Q: What surface does this minibinder cover on its target, the 50S ribosomal protein L7ae-like protein from Clostridia?

Target: MESLKTAKKVVGCKQTRRAIQEGRASVLFLADDADPMLTAPLALEATMQGIEIVRAPTMTALGRHCGISVSAACAAIVR

Starting binder: GEDEDLKEALHLLSFLAEEPDIDLEEEIAANPNLAEFWSLLIEYVQIALEGESEAARRRLRRILRRLRRRARPVVRDLRRILRRWLRRRRRRR

A: A mostly helical, hydrophobic patch with charged edges. All structures and binding outcomes here are computed, not measured.

Q: The starting binder is our current lead. Would p.Ser14Trp with p.Leu41Lys bind more weakly or more strongly?

A: Far more weakly, the prediction says. Binder Ser14 lies against target Arg17, and binder Leu41 covers target Ala40, Pro41 and Leu44. The variant has no reliable placement, perhaps through crowding or burial of lysine's charge.

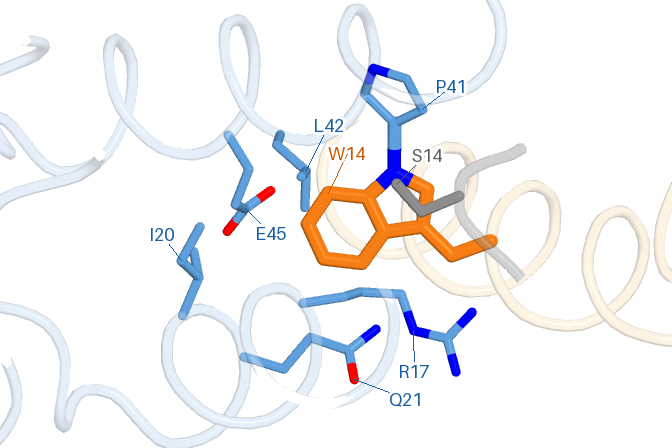
Binder p.Ser14Trp is shown with the old side chain gray, the new orange, and target residues, including Arg17 and Pro41, blue. The close-ups each come from a single predicted structure, whose polar contacts are dashed; a bond that most other predictions lack is treated as absent in the text.

Q: Is p.Asp3Arg with p.Ser14Ala better, worse or a tie?

A: Better, as modelled, so it becomes the current lead. Binder position 3 has no stable contact either way, and Ala14 still meets target Arg17. Alanine's preference for helices may help, but the contacts don't explain the gain.

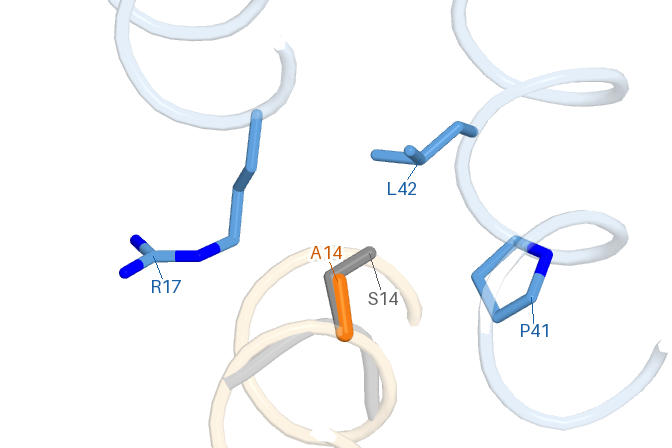
Binder p.Ser14Ala appears beside target Arg17, Pro41 and Leu42.

Q: Does p.Ala17Phe with p.Glu18Arg gain or lose affinity?

A: It loses much of its predicted affinity. Binder Ala17 touches target Leu38, and binder Glu18 forms a salt bridge with target Arg17. No dependable complex emerges; phenylalanine may not fit, and arginine would face positive charges.

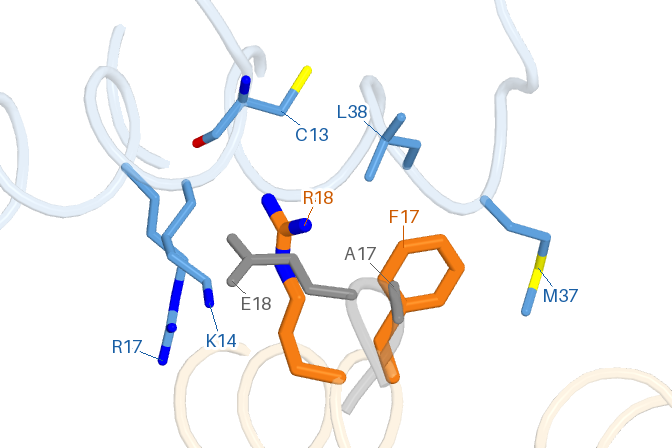
Binder p.Ala17Phe and p.Glu18Arg appear with target Lys14, Arg17 and Leu38.

Q: Would p.Lys7His with p.Ala14Leu weaken or strengthen binding?

A: A large weakening is expected. Binder Lys7 only grazes target Glu45, whereas His7 hydrogen-bonds to it and binder His11 stops doing so. Binder Leu14 reaches beyond target Arg17 to Pro41 and Leu42, but that extra contact may amount to crowding.

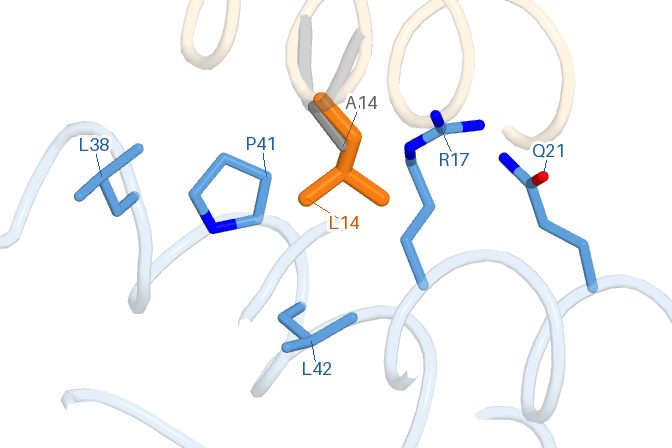
Binder p.Ala14Leu is drawn with target Arg17, Pro41 and Leu42.

Q: How would you tag p.Leu24His with p.Trp38Val?

A: Far worse, by prediction. Both positions still touch target Met37, but binder Val38 lacks tryptophan's reach to target Pro36 and Pro41. Although binder Ile42 picks up Pro36, the hydrophobic cover probably thins.

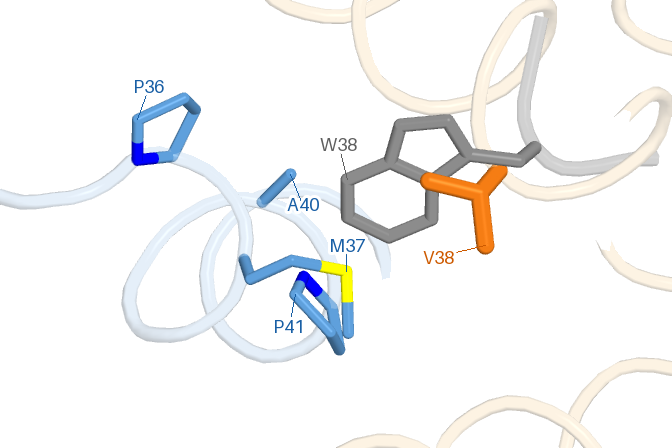
Binder p.Trp38Val sits near target Pro36, Met37 and Pro41.

Q: What happens to affinity with p.His11Arg and p.Leu49Arg?

A: It rises in the prediction, making this the current lead. Binder position 11 exchanges a hydrogen bond to target Glu45 for a salt bridge. Binder position 49 gives up target Ile53 and a backbone hydrogen bond to target Arg55, but bridges to target Asp32 despite Arg55's nearby positive charge. Binder Arg3 also now rests on target Met48 and hydrogen-bonds to its backbone. Charge pairing plausibly helps, though neither edit is isolated.

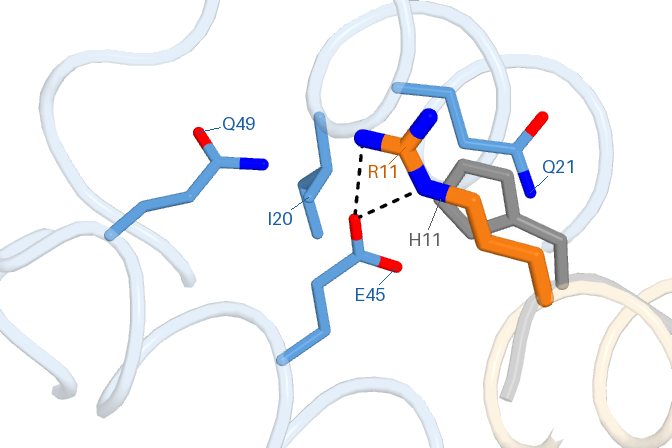
Binder p.His11Arg appears beside target Gln21 and Glu45.

Q: Would p.Ala17Ser with p.Arg49Glu bind more loosely or more tightly?

A: Much more loosely, as computed. Binder Ser17 keeps alanine's contacts with target Met37 and Leu38, while binder position 49 switches its salt bridge from target Asp32 to Arg55. A hydroxyl among greasy side chains may be costly, or Asp32 may be the better partner.

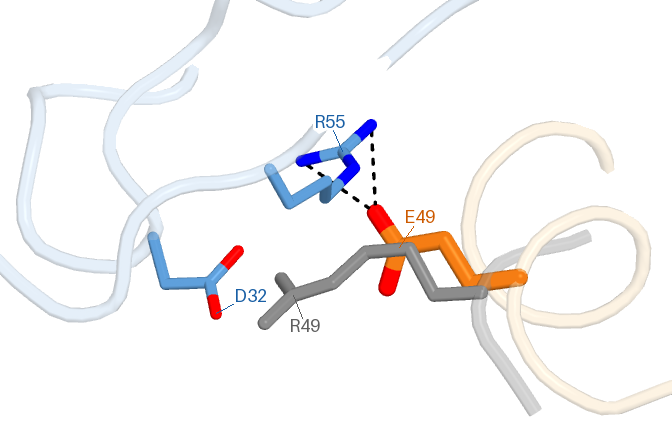
Binder p.Arg49Glu is shown with target Asp32 and Arg55.

Q: Better, worse or level for p.Arg3Trp with p.Lys7Trp?

A: Predicted to be far worse. In the current lead, binder Arg3 holds target Met48, and binder Lys7 skims target Glu45 and Met48. The variant finds no convincing fit, so this edge may prefer flexible, positive side chains to bulky rings.

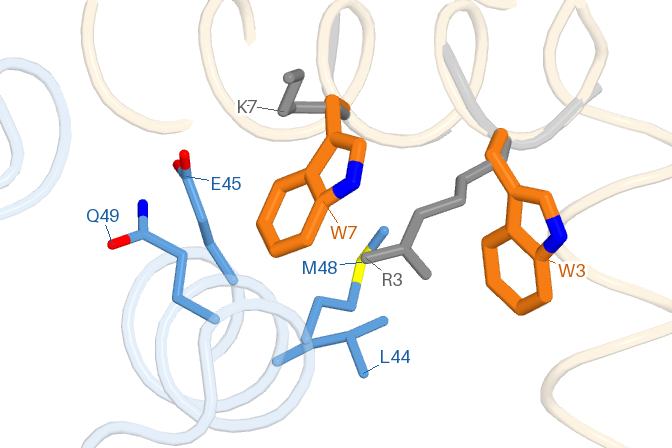
Binder p.Arg3Trp and p.Lys7Trp are overlaid on the earlier pose near target Glu45 and Met48.

Q: Is affinity gained or lost with p.Ala17Arg and p.Leu41Trp?

A: The modelled loss is large. Binder Ala17 and Leu41 both sit on the hydrophobic stretch from target Met37 to Leu44. Either larger replacement could push the helices apart, though the variant's position is too uncertain to tell.

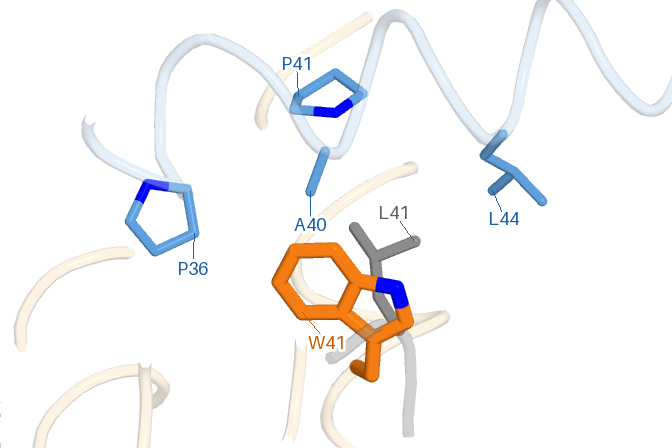
Binder p.Leu41Trp appears with target Ala40, Pro41 and Leu44.

Q: Weaker or stronger with p.Leu6Asn and p.Leu24Val?

A: Much weaker, by prediction. Binder Leu6 meets target Met48, and binder Leu24 meets target Met37. No trustworthy arrangement remains, suggesting that polar asparagine or shorter valine covers its methionine poorly.

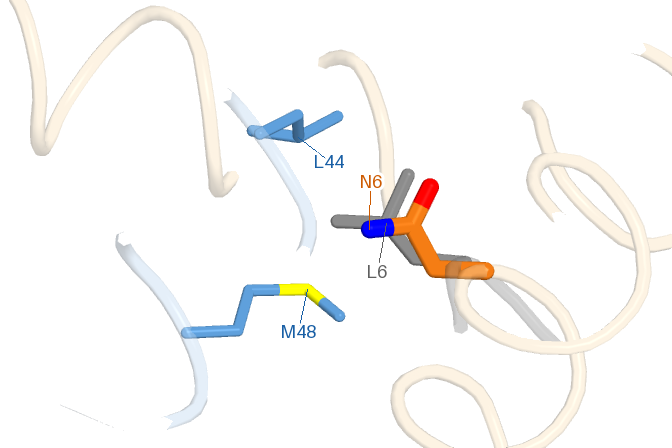
Binder p.Leu6Asn sits beside target Leu44 and Met48.

Q: What is the verdict on p.Leu24Asn with p.Tyr44Lys?

A: Far worse, as modelled. Binder Leu24 and Tyr44 shield target Met37 and Leu44 respectively. The variant cannot be placed reliably; both replacements presumably offer less nonpolar surface.

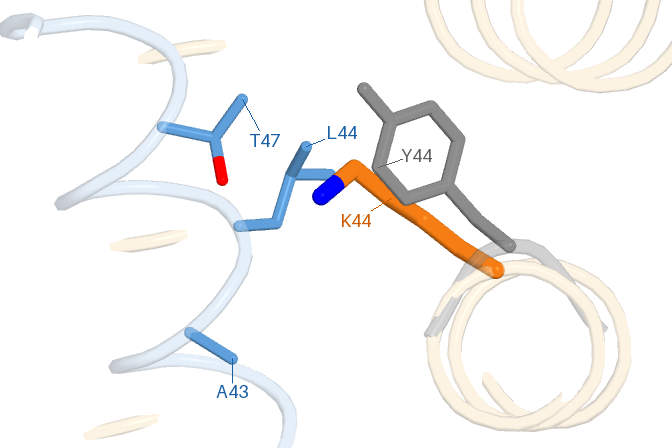
Binder p.Tyr44Lys is overlaid on the earlier pose near target Leu44 and Thr47.

Q: Does p.Glu18Pro with p.Ile28Gly raise or lower affinity?

A: It sharply lowers predicted affinity. The edits remove the side chains that bridge to target Arg17 and lean on target Met37, and no clear binding mode results. Proline and glycine may also destabilize their helices.

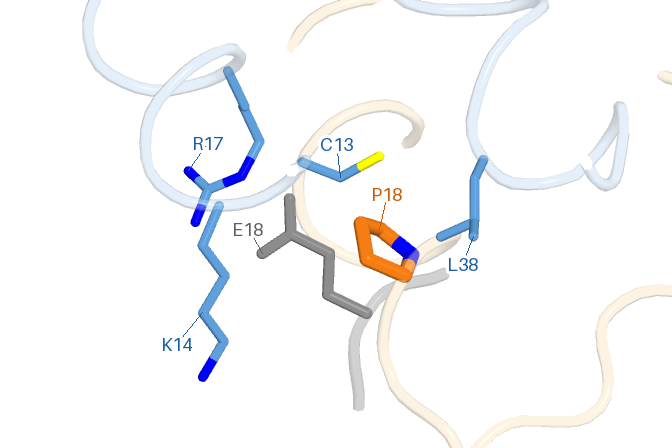
Binder p.Glu18Pro is overlaid on the earlier pose near target Lys14 and Arg17.

Q: Would p.Ala17Asp with p.Leu41His loosen or tighten binding?

A: It is expected to loosen greatly. Binder Ala17 and Leu41 face nonpolar residues, including target Leu38 and Pro41. The variant has no settled position, perhaps because polar groups would shed water there without finding partners.

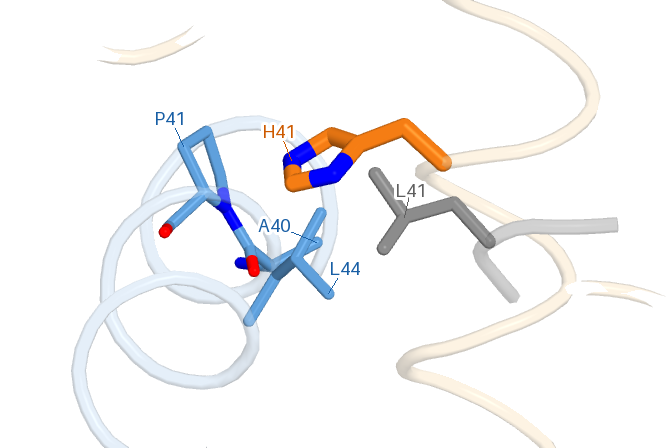
Binder p.Leu41His is drawn with target Ala40, Pro41 and Leu44.

Q: Is p.Leu10Ile with p.Leu24Val better, worse or tied?

A: Far worse in the prediction. Binder Ile10 keeps target Pro41 and Leu44 but loses Glu45, while binder Val24 still touches target Met37. Binder Arg3 releases target Met48, although the binder's third helix gains contacts. Branching near the backbone may alter the fit even when hydrophobicity is preserved.

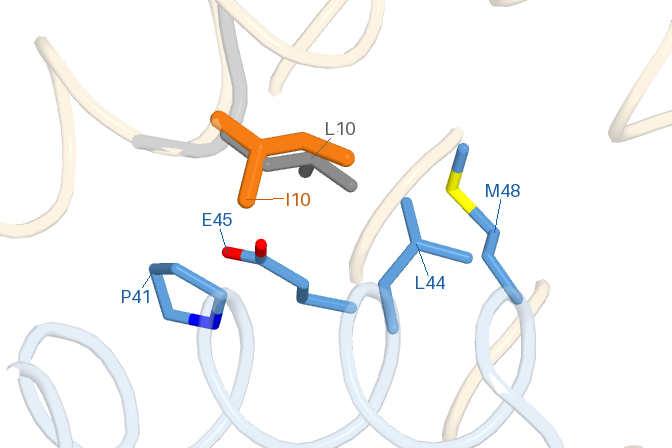
Binder p.Leu10Ile appears beside target Pro41, Leu44 and Glu45.

Q: Does p.Glu26Ala with p.Glu36Val gain or lose affinity?

A: Neither; computed affinity is about the same, and the current lead stays. Neither binder position steadily touches the target before or after, which probably explains the tolerance.

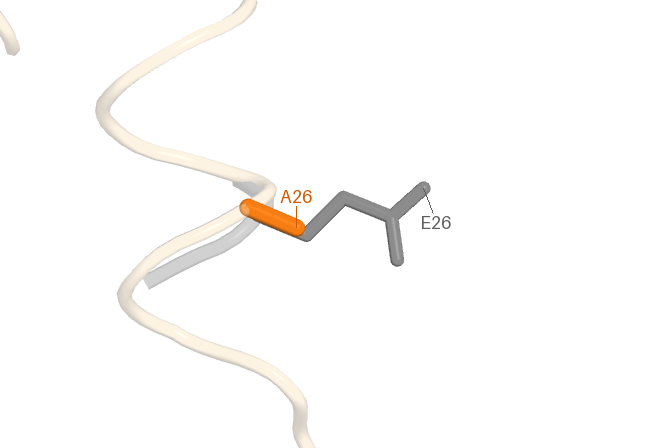
Binder p.Glu26Ala is shown with no target residue close enough to draw.

Q: Would p.Leu13Phe with p.Ile28Phe be weaker or stronger?

A: Roughly equal, as predicted, so neither edit is kept. Binder Phe13 retains target Pro41 and adds Met37, which binder position 28 still touches. Binder Glu19 gains a salt bridge to target Lys14, while binder Ala17 loses target Leu38. The rings seem to fit without net benefit.

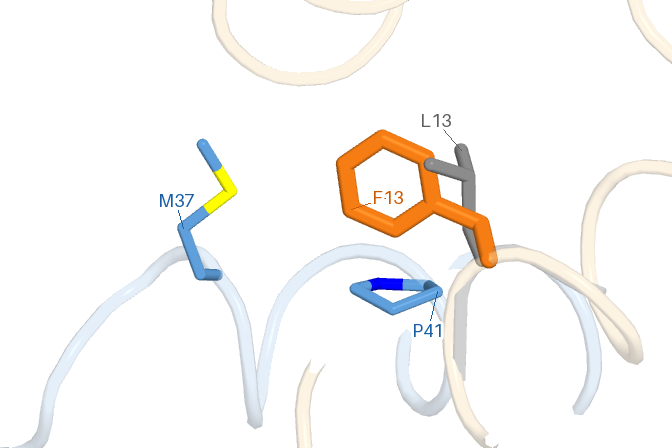
Binder p.Leu13Phe sits near target Met37 and Pro41.

Q: How would you rate p.Ala14Phe with p.Trp38Ser?

A: Far worse, as computed. Binder Ala14 adjoins target Arg17, and binder Trp38 covers target Pro36 and Met37. No credible complex forms, possibly because one site is overfilled and the other exposed.

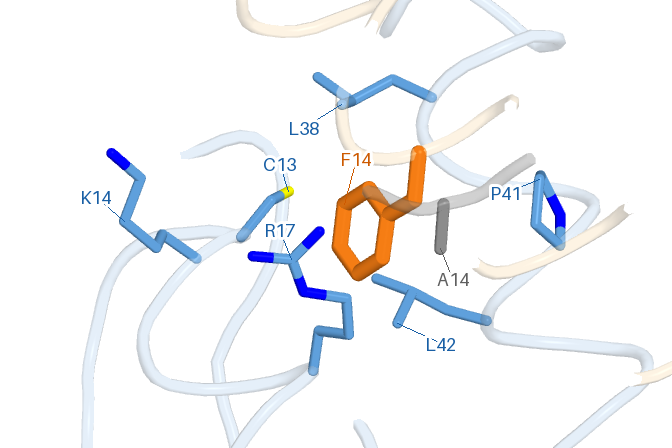
Binder p.Ala14Phe appears with target Arg17, Leu38 and Pro41.

Q: Which design comes out best overall?

A: The predictions favor the one carrying p.Asp3Arg, p.His11Arg, p.Ser14Ala and p.Leu49Arg: GEREDLKEALRLLAFLAEEPDIDLEEEIAANPNLAEFWSLLIEYVQIAREGESEAARRRLRRILRRLRRRARPVVRDLRRILRRWLRRRRRRR

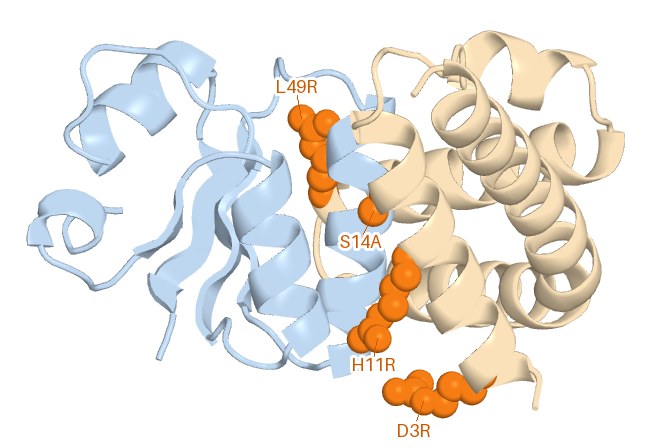
The final complex shows the target in pale blue, the binder in pale orange and the changed side chains as orange spheres.

Q: What does this target want from a binder?

A: The predictions favor hydrophobic cover from target Pro36 to Met48, supplied by binder Leu6, Leu10, Leu13, Leu24, Ile28, Trp38, Leu41, Tyr44 and Val45, with small alanines at 14 and 17. Around it, they favor pairing binder Arg11, Glu18 and Arg49 with target Glu45, Arg17 and Asp32 respectively, and binder Arg3 with target Met48's backbone.

They disfavor bulk at binder positions 14 and 17, polar or shortened side chains on the hydrophobic patch, and helix-breaking residues. Because every variant pairs two edits, each single-position preference remains an inference.